Side-chain replacements in a nanobody directed at a lasso peptide biosynthesis B2 protein

The target, a lasso peptide biosynthesis B2 protein from a Xanthomonadales bacterium, possibly a single domain of it: MNWHEKLLALLLLPKARNHIVLINKELESKPYDELLNNTYNHPIKKQSLESIVKAYFWASRLLEKGSCLPRSIALFQHLRAVGYEVEHKFGVNKNDSKLAAHAWVEYNGNPLNESADLRKKFTVMD

The starting nanobody, numbered sequentially rather than by an antibody scheme: DVQLVESGGGLVQPGGSLRLSCAYSGSISLFFLIDWYRQAPGKERELVAGIFIGGTSNADSTNYADSVKGRFTISRDSAKNTVYLQMNSLKPEDTAVYYCNALFYRDNEFYSYWGQGTQVTVSS

Structure prediction before any mutation:
Amino acid sequence: MNWHEKLLALLLLPKARNHIVLINKELESKPYDELLNNTYNHPIKKQSLESIVKAYFWASRLLEKGSCLPRSIALFQHLRAVGYEVEHKFGVNKNDSKLAAHAWVEYNGNPLNESADLRKKFTVMD
Amino acid sequence: DVQLVESGGGLVQPGGSLRLSCAYSGSISLFFLIDWYRQAPGKERELVAGIFIGGTSNADSTNYADSVKGRFTISRDSAKNTVYLQMNSLKPEDTAVYYCNALFYRDNEFYSYWGQGTQVTVSS
Repeated sequence: MNWHEKLLALLLLPKARNHIVLINKELESKPYDELLNNTYNHPIKKQSLESIVKAYFWASRLLEKGSCLPRSIALFQHLRAVGYEVEHKFGVNKNDSKLAAHAWVEYNGNPLNESADLRKKFTVMD
Repeated sequence: DVQLVESGGGLVQPGGSLRLSCAYSGSISLFFLIDWYRQAPGKERELVAGIFIGGTSNADSTNYADSVKGRFTISRDSAKNTVYLQMNSLKPEDTAVYYCNALFYRDNEFYSYWGQGTQVTVSS
């Protein structure tokens, strides 16, 4: 990621943080599908994909309650609003004695800022 | 806080039917997945059927173990916060304790919870 993209990510950071916090609050009372379909209005176009993704993952790391579900929903809403064709994914791992879940965003079939073994570890629920 | 209440098990003859119920407490927005598992004596617990209920969509996603496809149907009644397992054409090999498992989201984390199980016995 180049210098200009890092700077844009830093400028987006407060908005990304507030967006994740809002989504986490809305998850208390709204269905997950409804949140995915909600419109996110952003006045700035032609934002770098990498800058937006970095801002949301940085914001999530700074939040005590920045888990994958509210982060991925907020990221999805933002990327879609600025014109990226993205998909939100939810997956589970049932192979061990513990049930695990993960939520993420894909662009052109590629998980954004996720581990390389993501699709081997989690079965997508659709 | 979160509760799962199972019911509907019993003794039935081969070819018979039973309907298991899994009632869950809380808002639908907190529950993502309800599964039925079963465990026969001396065997490992196995997934039987699952339903993804993470939204208000009328297009719930369901899945089944190969051994029960066409005989068992998982469904939900969102007004009652209940998931059903309709079991038709029962066979002696379906004899097991059936467990409901829920995946839910609370306090910024995913959790799972198991019901206590209900016995299904298919015998002549």

The site spans the target's helix and loop residues from Asn24 to Asp33 and Lys65 to Pro70, strand residues Phe90, Val92 and Ala101, and loop residues including Lys94, Leu99, Met125 and Asp126. All structures and binding outcomes here are computed predictions, not experimental measurements. Each variant carries replacements in the nanobody and is compared with the incumbent, the best design so far, from which it is made.

1. Asn108Ile + Phe110Tyr greatly reduces predicted binding. In the starting CDR3, Asn108 hydrogen-bonds to target Lys65 and Ser67, while Phe110 rests against target Leu69, Phe90 and Ala101. Isoleucine lacks a polar side chain and tyrosine brings a hydroxyl to a nonpolar surface, so either could be responsible. The variant cannot be placed reliably on the target.

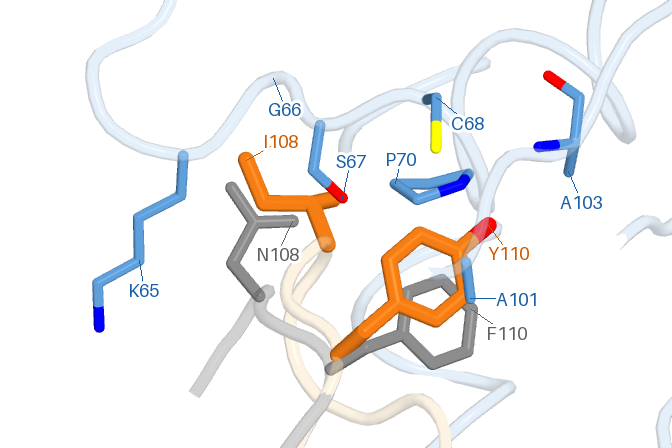
Asn108Ile + Phe110Tyr laid onto the incumbent's pose near target Lys65, Ser67 and Ala101, with old side chains gray, new ones orange and target residues blue. The close-ups each come from a single predicted structure, whose polar contacts are dashed; the discussion ignores those that don't recur across predictions.

2. Gly54Arg + Phe110Gln is expected to be a weaker binder. In CDR2, where glycine only grazed target Tyr32 and Asp33, arginine contacts both and forms a salt bridge with Asp33. Gln110, however, trades the ring's hydrophobic contacts for a hydrogen bond to the backbone of target Ala100. The pose moves and binder Phe32 loses its partners, suggesting that the polar gains cannot offset the lost packing.

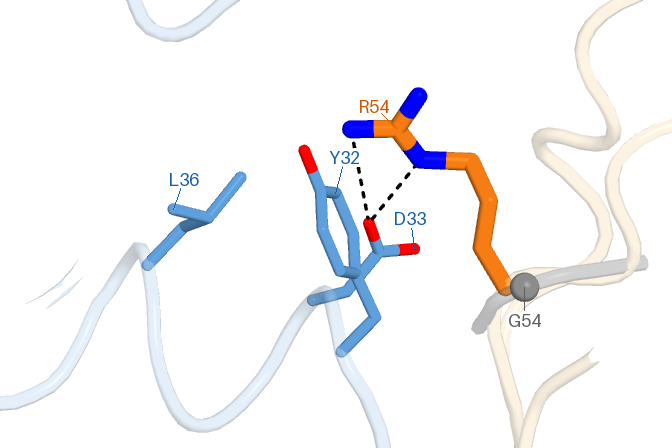
Gly54Arg beside target Tyr32, Asp33 and Leu36.

3. With Tyr105Ile + Asn108Ser, predicted binding falls sharply. Tyr105 in CDR3 hydrogen-bonds to target Asn24 and Ser67 and lies against Leu27 and Leu69. Isoleucine offers neither ring nor hydroxyl, a plausible cause, although the neighbouring serine also differs and no dependable pose emerges.

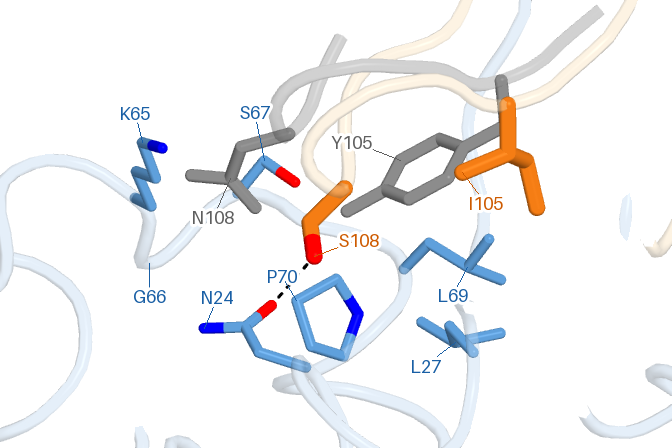
Tyr105Ile + Asn108Ser near target Asn24, Leu27, Ser67 and Leu69.

4. Ser29Tyr + Gly54Tyr leaves predicted binding essentially unchanged. Tyr29 in CDR1 extends serine's contact with target Lys30 to Ser29 and Pro31, and Tyr54 settles against target Tyr32 and Asp33. The contacts do not explain why this extra surface brings no gain.

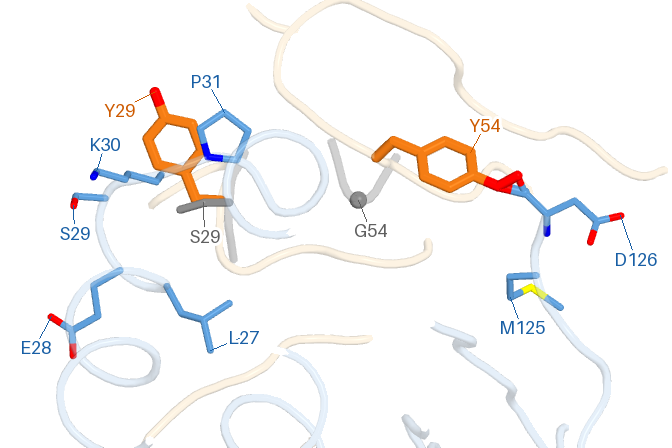
Ser29Tyr + Gly54Tyr, with target Ser29, Lys30 and Pro31 among the residues drawn.

5. Leu103Thr + Tyr105Phe is expected to be a much weaker binder. Threonine is shorter and more polar than the CDR3 leucine that touches target Phe90, Leu99 and Ala101, and phenylalanine lacks the hydroxyl that reaches target Asn24 and Ser67. Either loss might explain why no trustworthy complex is obtained.

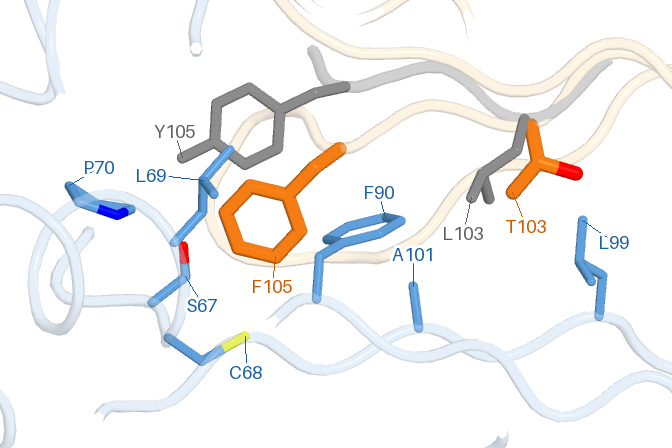
Leu103Thr + Tyr105Phe laid onto the incumbent's pose near target Ser67, Leu69, Phe90 and Leu99.

6. Ser29Phe + Asn108Ser improves predicted binding and becomes the incumbent. Phe29 spreads from target Lys30 across Ser29 and Pro31. Ser108 keeps asparagine's bonds to target Lys65 and Ser67 and adds one to Asn24, while binder Leu30 gains contact with target Leu27. Neither replacement can be credited alone, but the result points to Tyr105Ile as the liability in variant 3.

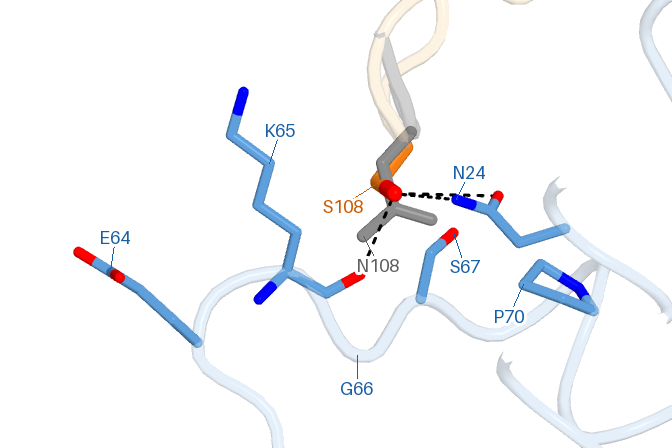
Asn108Ser among target Asn24, Lys65 and Ser67.

7. Predicted binding is greatly reduced by Phe32Leu + Ser108Asn. In CDR1, Leu32 retains target Tyr32 and Phe90 but no longer reaches Leu69. The restored Asn108 bonds to target Lys65 and Ser67 but not Asn24, and binder Phe29 slips off target Lys30 and Pro31. Since the starting design accommodates Asn108, the lost ring is the likelier main cause.

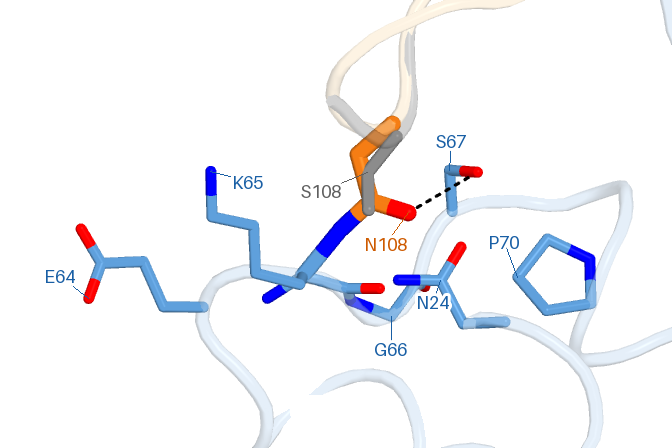
Ser108Asn near target Asn24, Lys65 and Ser67.

8. Phe32Met reduces predicted binding. Whereas phenylalanine bridges target Tyr32, Leu69 and Phe90, methionine holds no lasting contact. The nanobody shifts, and its Phe29 leaves target residues 29 to 31. Hydrophobicity alone seems insufficient here; a rigid ring probably fits better between the target's aromatic side chains.

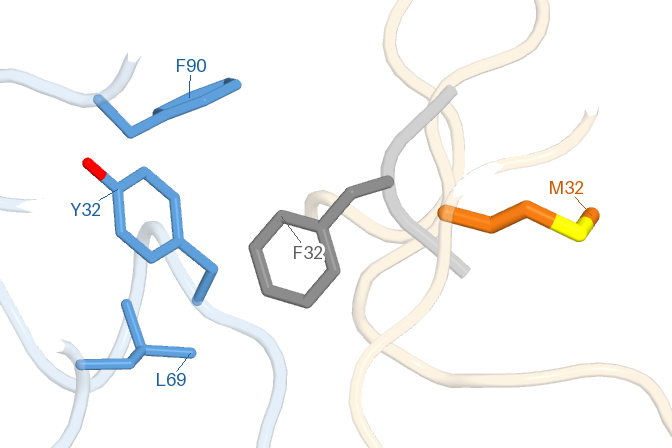
Phe32Met with target Tyr32, Leu69 and Phe90.

9. Phe110Ala is expected to bind far more weakly. A methyl group cannot cover target Leu69, Phe90 and Ala101 as the ring does, and the model finds no convincing placement. This single replacement identifies Phe110 as a likely anchor, consistent with variants 1 and 2.

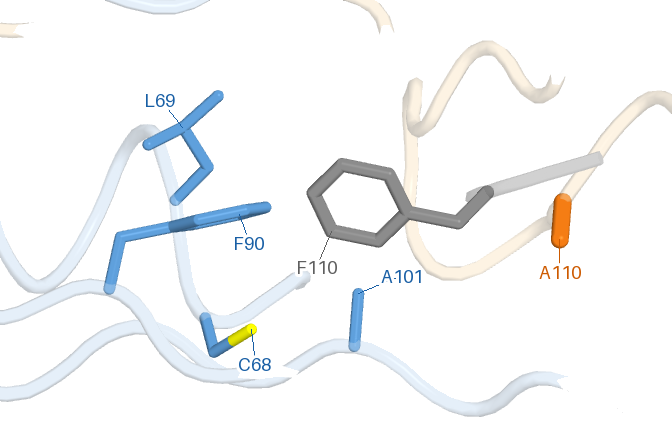
Phe110Ala near target Leu69, Phe90 and Ala101.

10. Leu30Val + Ser112Thr lowers predicted binding. Valine in CDR1 keeps target Leu27 but exchanges Glu28 for Tyr32, while threonine in CDR3 firms up a marginal contact with target Leu99. Binder Leu103 loses target Ala101, and binder Tyr105 gains a bond to target Ser67. These mixed changes do not clearly account for the decline.

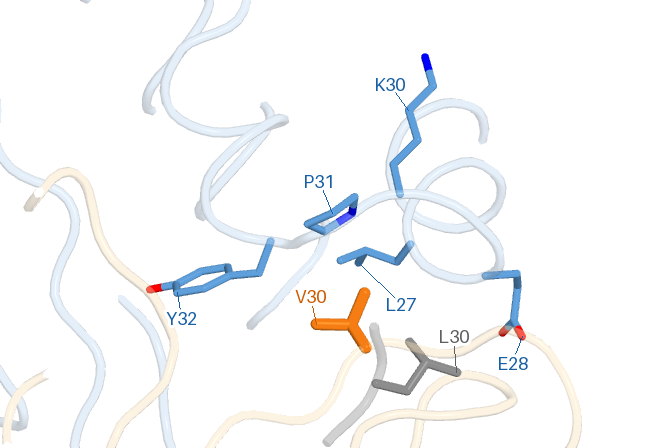
Leu30Val beside target Leu27, Glu28 and Tyr32.

11. Leu30Asn + Asp107Ser is expected to be a stronger binder, and both replacements are carried forward. Where leucine leaned on target Leu27 and Glu28, Asn30 hydrogen-bonds to the backbone of target Leu27, Lys30 and Tyr32. In CDR3, Asp107 only brushed target Lys65, whereas Ser107 bonds through its backbone to target Glu28. An amide suits exposed backbone, and removing a negative charge near Glu28 may also help. The gain comes despite binder Ser108 losing its bond to target Lys65.

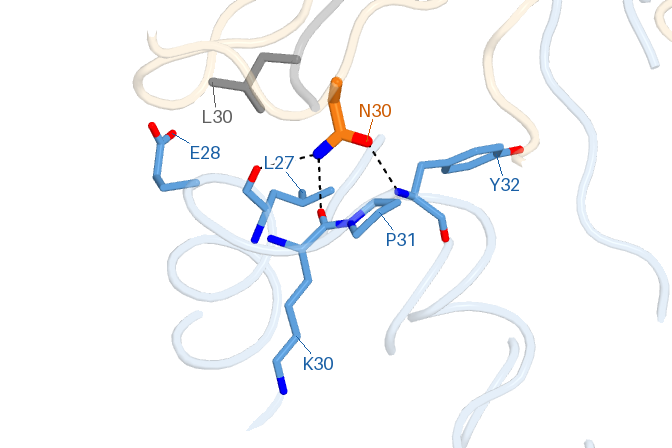
Leu30Asn alongside target Leu27, Lys30, Pro31 and Tyr32.

12. Asn30Asp + Phe110Leu causes a large drop in predicted binding. Aspartate cannot donate hydrogen bonds to target backbone carbonyls as Asn30 can, and leucine presents less surface than Phe110 to target Leu69, Phe90 and Ala101. Both are plausible causes, and no credible pose is available to distinguish them.

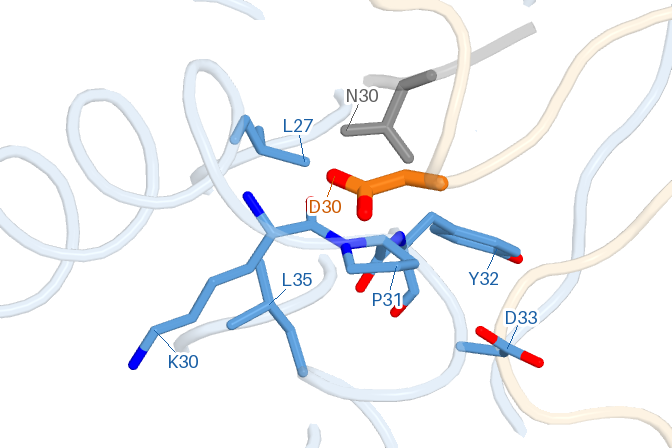
Asn30Asp laid onto the incumbent's pose near target Leu27, Lys30 and Tyr32.

13. Leu33Gln + Ser57Ile makes little difference to predicted binding and is not retained. Gln33 in CDR1 gives up leucine's contact with target Val92 and merely skims Lys94 and Met125. In CDR2, Ile57 grazes target Asp33 and Asn37, where serine had no regular partner. Both positions appear peripheral.

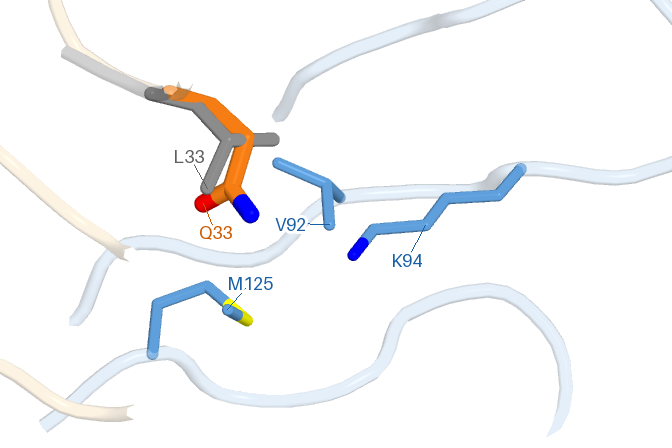
Leu33Gln near target Val92, Lys94 and Met125.

14. Phe52Trp improves predicted binding, giving a new incumbent. This CDR2 residue keeps phenylalanine's contacts with target Phe90 and Met125 and now also reaches Tyr32 and Asp126. The gain belongs to this replacement alone, probably because the larger indole fills the space beside the hydrophobic patch more completely.

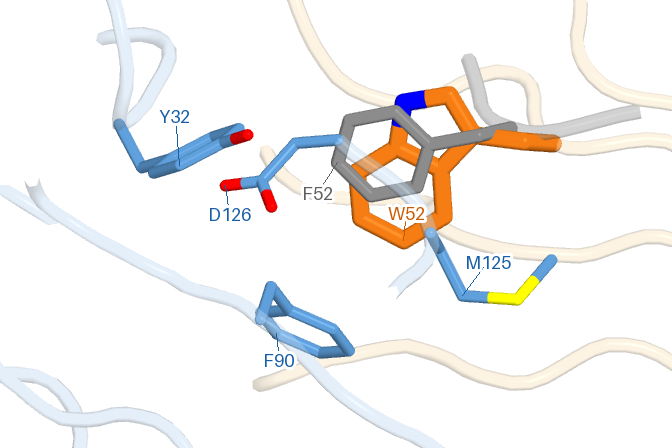
Phe52Trp among target Tyr32, Phe90, Met125 and Asp126.

15. Predicted binding is about the same with Phe29Tyr + Thr56Tyr, so the incumbent stands. Tyr29 meets target Glu28, Ser29 and Lys30 just as phenylalanine does. In CDR2, Tyr56 loses threonine's side-chain bond to target Asp33, keeps the backbone bond and gains contact with Pro31, apparently an even exchange.

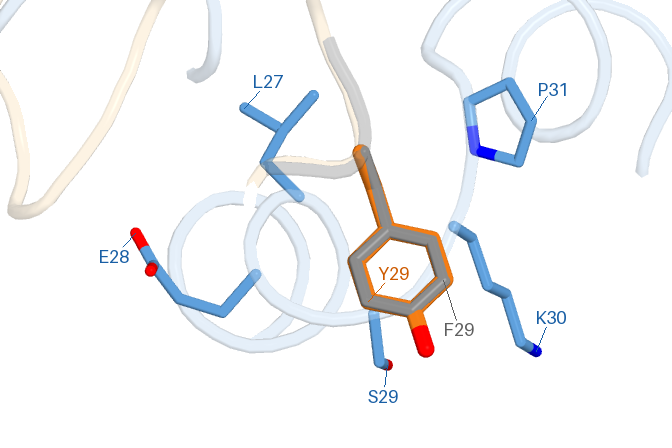
Phe29Tyr against target Glu28, Ser29 and Lys30.

16. Ser108Gly leaves predicted binding effectively unchanged and is not adopted. Glycine forfeits serine's hydrogen bond to target Asn24 and most of its contact with Lys65, while binder Ser107 gains a backbone bond to that lysine. The hydroxyl therefore seems dispensable, and small size may be what suits this position.

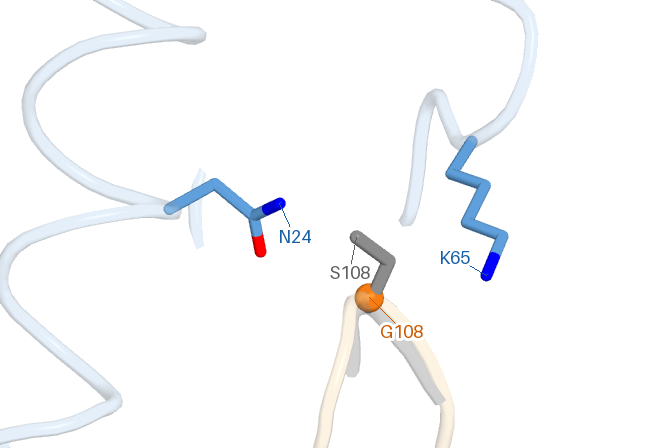
Ser108Gly near target Asn24 and Lys65.

The best design overall is variant 14, which combines Ser29Phe, Leu30Asn, Phe52Trp, Asp107Ser and Asn108Ser. Its interface is modelled with confidence, and its predicted binding is far stronger than that of the starting nanobody.

Its sequence: DVQLVESGGGLVQPGGSLRLSCAYSGSIFNFFLIDWYRQAPGKERELVAGIWIGGTSNADSTNYADSVKGRFTISRDSAKNTVYLQMNSLKPEDTAVYYCNALFYRSSEFYSYWGQGTQVTVSS

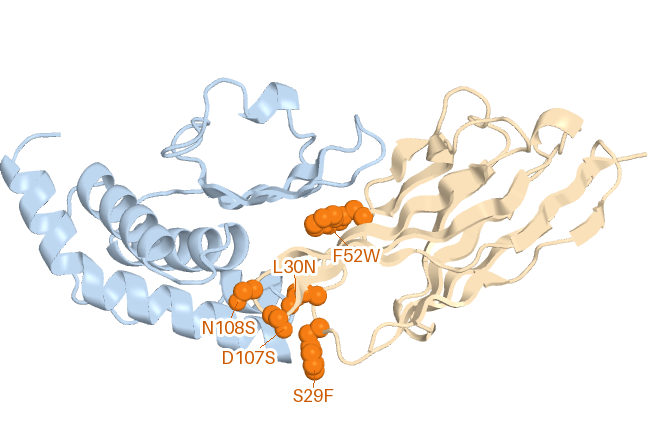
The whole final complex, with the target pale blue, the binder pale orange and side chains that differ from the start as orange spheres.

Against this target, the predictions favor aromatic side chains over the patch formed by its Tyr32, Leu69, Phe90, Ala101 and Met125: phenylalanine at binder positions 32 and 110, and tryptophan at 52. They also favor keeping binder Leu103 and Tyr105, the latter joining hydrophobic contact to a hydrogen bond with target Asn24, although neither is tested alone. Around this core, the preferred binder has an aromatic ring at 29, asparagine at 30 to engage the target's backbone, serine at 107 and a small residue at 108, with the evidence coming mostly from paired replacements. Binder positions 33, 56 and 57 appear tolerant. The changes to avoid are those that shrink the central hydrophobic side chains, make them polar or exchange their rings for flexible chains, and possibly a negative charge at binder position 30.